Variants of a minibinder against prefoldin subunit alpha

The target is prefoldin subunit alpha from the TACK group.

Target sequence: MSTEIHTYKTASELVKELDDEISRIKSLLGDYLRRLDEVRVKLEKMKKTQEALTKLTGGKVTGIKASQDSQVLDLMGLRVVVNASPEEEASTLEESIKTLQDKLNTLQRVRKALEPLSTLEEAGTSITVVKNDGIPTKILLKL

Starting binder sequence: GPPRTVKKDDPRYRKSLRRYRAAQESDEDSEEAREGARMYMDDDGGFVLFDSVEDMEEYKARQAQ

Structure prediction before any mutation:
Amino acid sequence: MSTEIHTYKTASELVKELDDEISRIKSLLGDYLRRLDEVRVKLEKMKKTQEALTKLTGGKVTGIKASQDSQVLDLMGLRVVVNASPEEEASTLEESIKTLQDKLNTLQRVRKALEPLSTLEEAGTSITVVKNDGIPTKILLKL
Amino acid sequence: GPPRTVKKDDPRYRKSLRRYRAAQESDEDSEEAREGARMYMDDDGGFVLFDSVEDMEEYKARQAQ
């Protein structure tokens, strides 16, 4: 958890910084979604291979083999996965995508709520924003 | 109409994922991006497809309650 306090001279300065962060998160989402598609291609190929082997063996059911040497370690509360399976990779990407989606949704709602403030350009105005993990949670206006 | 769901094991999933991705990238004004803008990714990693952005936004707002 990270708490930061930022002060802006104008609403335009705040909105620009918010728009930049929204753009950055959209770029990350695009990258993670691309990576997810790549993992899904691997999973589709694995499924087709298993189906083919099932047909070749007369319907013998084989368990899905774990990736060789796949292991999970706990290092002081940090989860370390060695030789992650494509399923674990996809799950990790999906979790990260959901977190970024939630953050993006919150930032966009804040951005919309700030539209009425866009006209604050007068000298002496200050806008102080308290952010928790990059998300504005409190605004102090000095007019 | 009622929204459609595309689960992760659906043959259409990767097409839905590409559309959703296109909508997340800024400045893209393509048919894929417009279609992706009407989609919502659920907690299971599947997609819910809406007839309009307005319907999707209403659904998203209800999820935030």

All structures and mutation effects here come from computation, and none has been measured by experiment.

Step 1. We begin with tyrosine in place of Arg21, in the binder's first helix. The arginine lies against target Leu33 and Arg34, close to the latter's positive charge. Honestly, the mutant looks like a large step backward in predicted binding, so the starting design remains the baseline. The variant cannot be placed reliably on the target, which leaves no contacts to interpret. Possibly a rigid ring suits this spot less well than a flexible, charged chain.

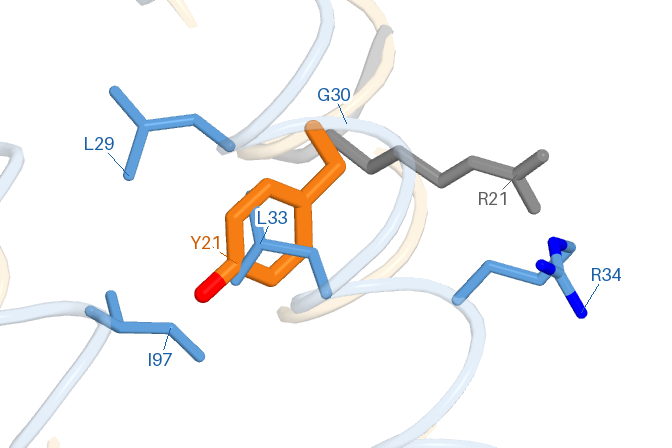
Tyrosine in place of Arg21, laid onto the starting pose near target Leu33 and Arg34, with the old side chain gray, the new one orange and target residues blue. In every panel, a dashed line is a polar contact in that particular model; the text goes by what most predictions agree on, which may be fewer bonds.

Step 2. Next comes phenylalanine in place of Tyr20, also in the first helix. The tyrosine rests on target Leu33 and hydrogen-bonds to target Gln101. This mutation improves predicted affinity and becomes the baseline. The ring keeps its contact with Leu33 and gives up the hydrogen bond, while target Gln101 gains a contact with binder Tyr40 and a backbone hydrogen bond with binder Met41. The hydroxyl seems dispensable, perhaps because the binder's second strand can engage Gln101 instead.

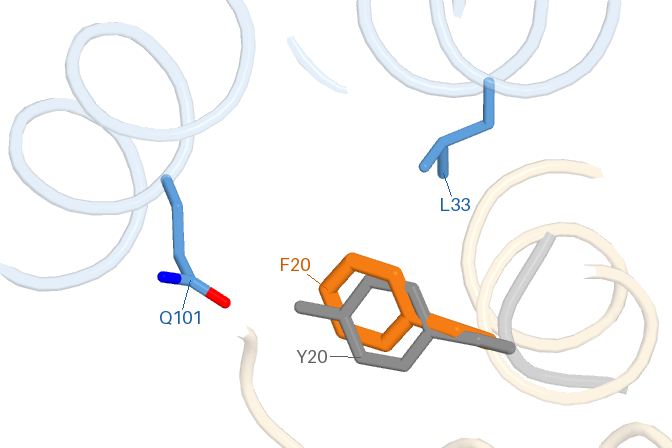
Phenylalanine in place of Tyr20, with target Leu33 and Gln101.

Step 3. A binder loop takes aspartate in place of Lys8, which makes a backbone hydrogen bond to target Arg40 and a salt bridge with target Glu94. When the aspartate goes into the baseline, predicted binding declines sharply, and the lysine stays. No trustworthy pose emerges, but a negative charge here would probably turn the attraction to Glu94 into repulsion.

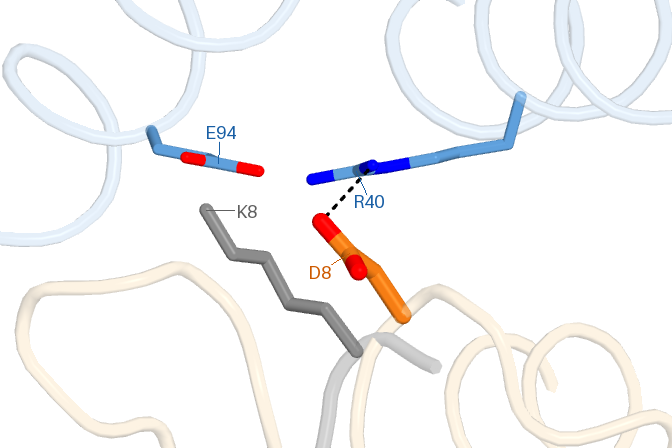
Aspartate in place of Lys8, with target Arg40 and Glu94.

Step 4. Back in the first helix, we have phenylalanine in place of Gln24, whose only partner is target Leu29. The mutant looks like a large improvement in predicted binding and is carried forward. The ring reaches target Lys26, Leu29, Leu33 and Leu104. Binder Met41 also meets target Lys98, and binder Asp43 trades its salt bridge with that lysine for a backbone hydrogen bond. The gain likely comes from covering a leucine-rich patch, spanning two target helices, that the polar glutamine used poorly.

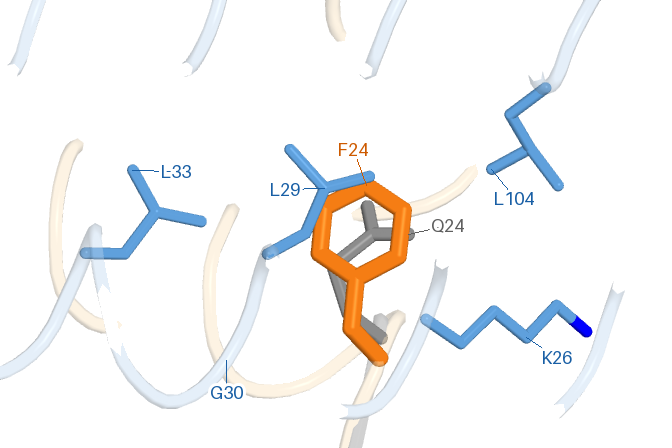
Phenylalanine in place of Gln24, with target Lys26, Leu29, Leu33 and Leu104.

Step 5. Tyrosine now returns in place of Phe20, which sits against target Leu33. The reversal leaves predicted affinity about as it is, and the baseline keeps phenylalanine. The hydrogen bond to target Gln101 comes back, and binder Glu28 gains a salt bridge with target Lys26, without apparent benefit. With binder Phe24 present either ring serves, so the earlier advantage of phenylalanine seems to depend on context.

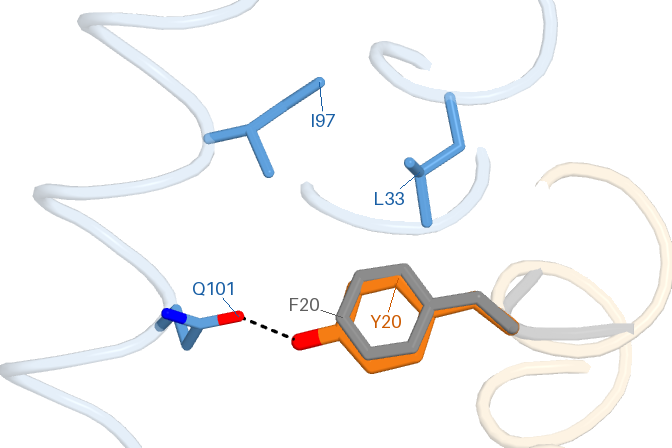
Tyrosine in place of Phe20, with target Leu33, Ile97 and Gln101.

Step 6. The binder's second strand takes asparagine in place of Met41, which lies across target Ile97 and Lys98 and makes a backbone hydrogen bond to target Gln101. With asparagine introduced, modelled binding falls steeply, so methionine is retained. Asn41 keeps the backbone bond and touches Gln101, but loses Ile97 and Lys98. Binder Arg14, Leu17 and Tyr40 lose packing too. A short polar side chain probably cannot replace methionine's nonpolar reach.

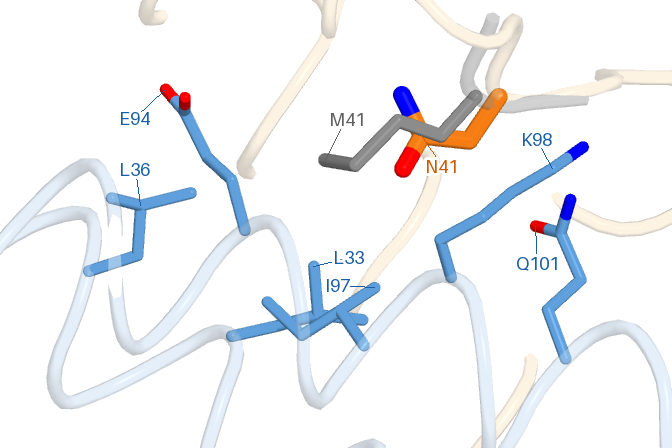
Asparagine in place of Met41, with target Ile97, Lys98 and Gln101 among the residues drawn.

Step 7. Here we have threonine in place of Phe20, the first-helix ring resting on target Leu33. Honestly, this looks like a step backward for predicted binding, and it is not kept. Threonine still touches Leu33, but binder Leu17 no longer does, and binder Met41 and Asp43 let go of target Lys98. New contacts, including a hydrogen bond from binder Tyr40 to target Asp102, do not compensate. The ring's bulk may support the packing around it.

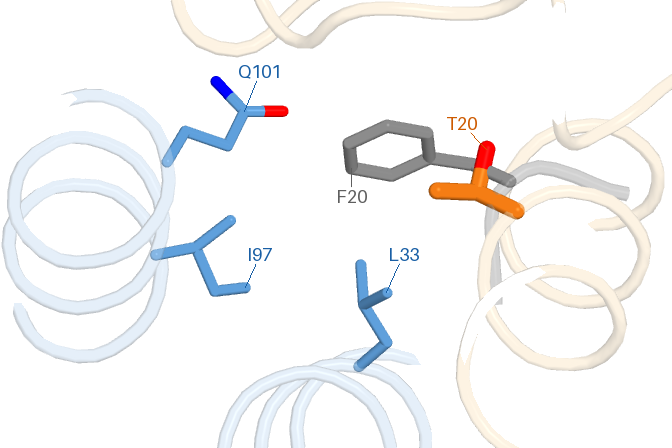
Threonine in place of Phe20, with target Leu33, Ile97 and Gln101.

Step 8. The mutation is lysine in place of Arg21, which leans on target Leu33 and Arg34. It leaves computed affinity essentially unchanged, and arginine stays. Lysine touches the same residues, suggesting that a long, flexible, positive side chain is enough and that arginine's particular head group is unnecessary.

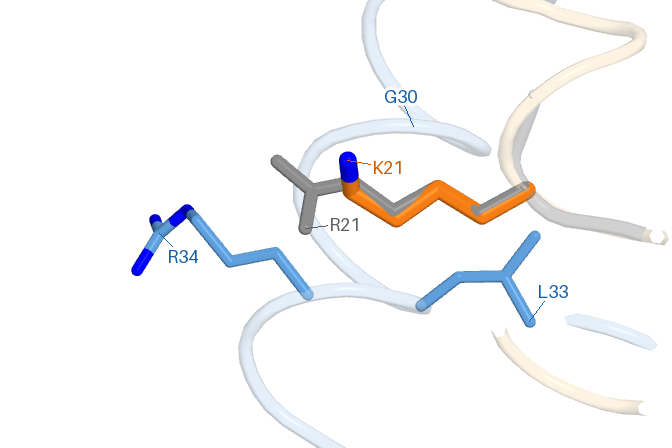
Lysine in place of Arg21, with target Gly30, Leu33 and Arg34.

Step 9. At the same site beside target Leu33 and Arg34 comes phenylalanine in place of Arg21. When it enters the baseline, predicted binding drops a long way, and the mutation is set aside. The ring keeps those partners and adds target Gly30, but elsewhere binder Leu17, Phe24 and Met41 lose target Leu33, Leu104 and Lys98, respectively. Since tyrosine also fares badly and lysine is tolerated, a rigid ring here may unsettle the neighboring packing.

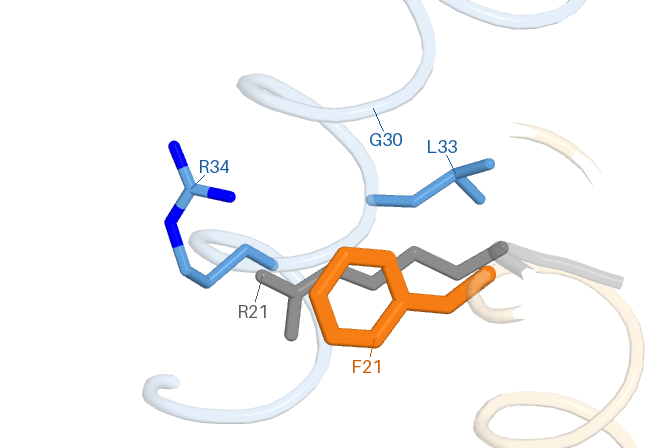
Phenylalanine in place of Arg21, with target Gly30, Leu33 and Arg34.

Step 10. One helical turn earlier, we have aspartate in place of Leu17, which nestles against target Leu33, Leu36 and Asp37. The mutant looks like a major setback in predicted binding, so leucine remains. The aspartate finds no lasting partner and the binder shifts, with its Lys8 losing both the hydrogen bond to target Arg40 and the salt bridge with target Glu94. A carboxylate is presumably unwelcome against leucines and next to another acid.

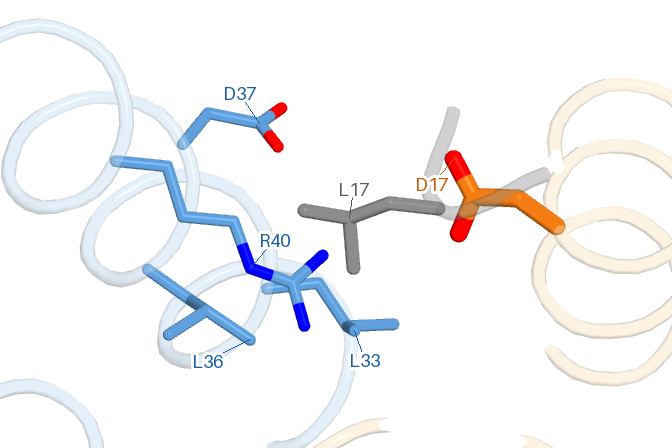
Aspartate in place of Leu17, with target Leu33, Leu36, Asp37 and Arg40.

Step 11. The binder's third strand takes aspartate in place of Gly45, which only grazes target Glu94. This leaves predicted affinity about where it was, and the baseline is unchanged. Asp45 forms a salt bridge with target Lys98 but also sits against the negative Glu94, so attraction and repulsion may roughly cancel.

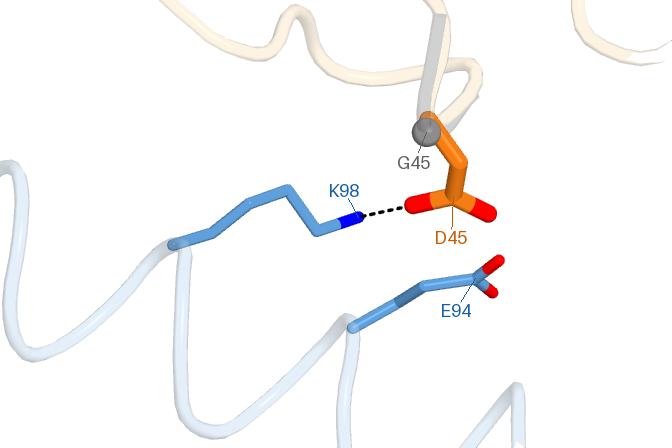
Aspartate in place of Gly45, with target Glu94 and Lys98.

Step 12. In the adjoining binder loop comes tryptophan in place of Asp43, which has a backbone hydrogen bond to target Lys98. When tryptophan is introduced, modelled binding holds steady, and the mutation is not adopted. The hydrogen bond survives and the large ring adds no contact, as one would expect if this position works mainly through its backbone.

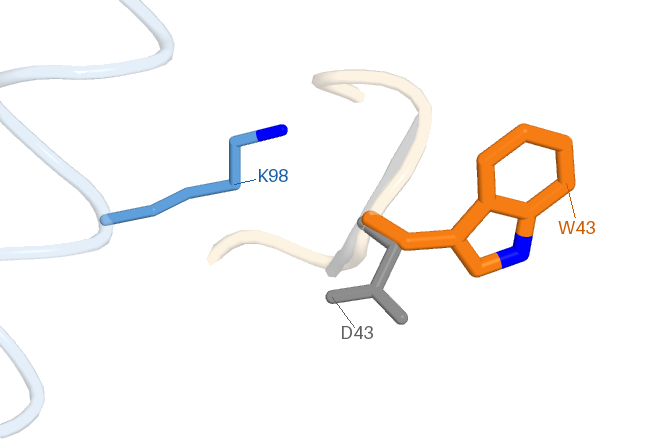
Tryptophan in place of Asp43, with target Lys98.

Step 13. The first helix takes glutamate in place of Tyr13, which lies against target Arg40. Honestly, the prediction looks like a step backward for binding, and tyrosine stays. Glutamate keeps the contact and even adds a salt bridge, but Arg40 loses its backbone hydrogen bond with binder Lys8 and its packing with binder Arg14. Binder Met41 also comes off target Lys98. The new charge pair seems to be worth less than the arrangement the ring supports.

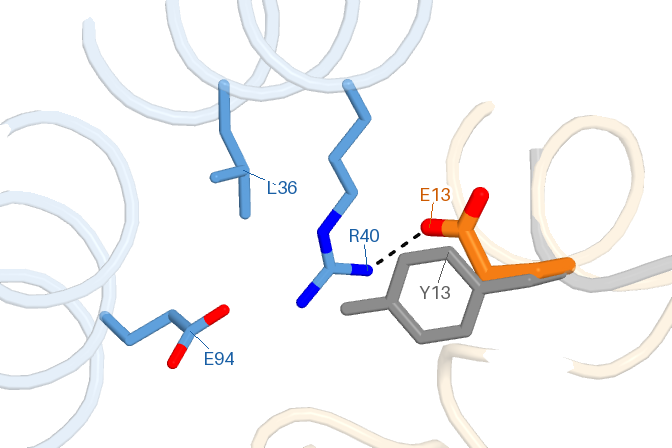
Glutamate in place of Tyr13, with target Leu36, Arg40 and Glu94.

Step 14. Next is threonine in place of Ser30, a binder loop residue with no persistent contact with the target. The mutation leaves expected affinity much as it is and is not carried forward. Threonine finds no partner either, so the added methyl group probably lies outside the interface.

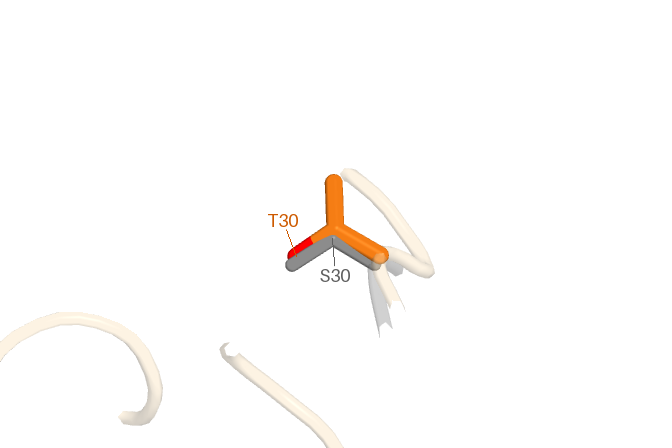
Threonine in place of Ser30, with no target residue near enough to be drawn.

Step 15. The binder's third helix takes lysine in place of Glu57, which has no stable target partner in the baseline. When the charge is reversed, predicted binding holds steady, and glutamate is retained. The lysine also makes no lasting contact. Binder Met41 picks up target Glu94 and binder Lys60 loses its packing against target Asn105, apparently with little net effect.

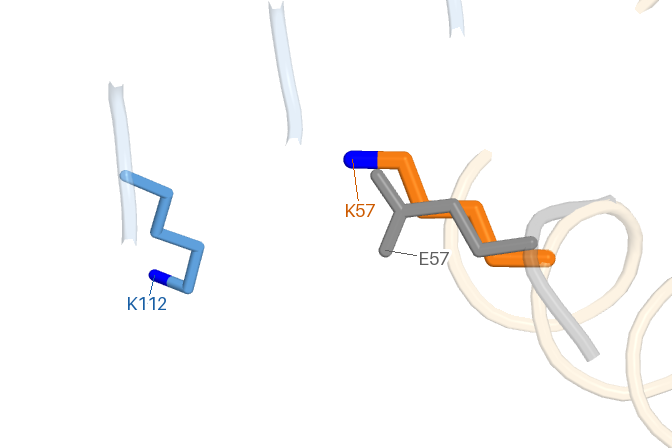
Lysine in place of Glu57, with target Lys112.

Step 16. Along the same helix we have alanine in place of Lys60, which touches and hydrogen-bonds to target Asn105. The mutant looks like an improvement in predicted binding and becomes the baseline. Alanine still touches Asn105 without the hydrogen bond, while binder Ala61 meets target Arg109 and binder Tyr40 hydrogen-bonds to target Asp102. A small, neutral residue may let this helix settle against a positively charged stretch of the target, though size and charge cannot be separated here.

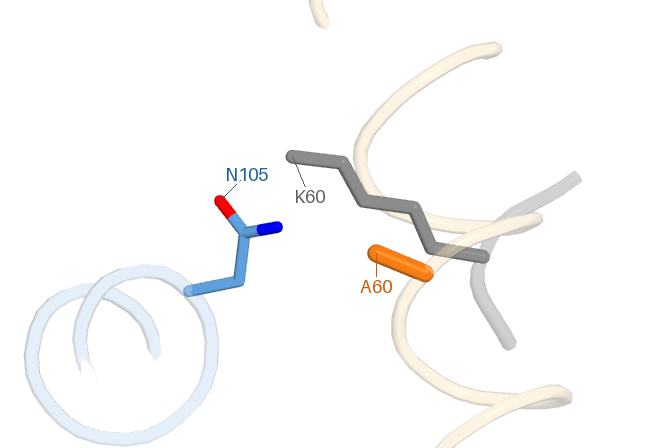
Alanine in place of Lys60, with target Asn105.

The best design of the series carries phenylalanine in place of Tyr20, phenylalanine in place of Gln24 and alanine in place of Lys60. Its interface is modelled with confidence, and it is predicted to bind far better than the starting design.

Final binder sequence: GPPRTVKKDDPRYRKSLRRFRAAFESDEDSEEAREGARMYMDDDGGFVLFDSVEDMEEYAARQAQ

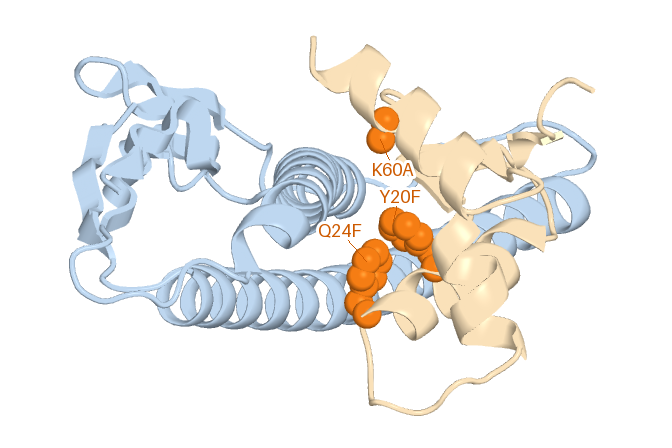
The whole final complex, with the target pale blue, the binder pale orange and the side chains that differ from the start as orange spheres.

For this target, the predictions favor a binder that covers the nonpolar surface formed by target Leu29, Leu33, Leu36, Ile97 and Leu104. On the binder, that means leucine at 17, an aromatic ring at 20, phenylalanine at 24 and methionine at 41. Around this core they favor binder Lys8 paired with target Glu94, binder Tyr13 against target Arg40, a flexible arginine or lysine at binder position 21, and a small, neutral alanine at 60. The final model also has salt bridges from binder Arg14 to target Asp37 and Glu44, and binder Tyr40 against target Gln101 and Asp102, although no mutation tests either position. Binder Glu57 pairs with target Lys112 there too, but reversing its charge in the preceding baseline makes little difference, as do the mutations at binder positions 30, 43 and 45.

The predictions argue against acids at binder positions 8, 13 and 17, aromatic rings at 21, and short polar side chains at 20 and 41. They give no reason to sacrifice packing for an extra hydrogen bond or salt bridge.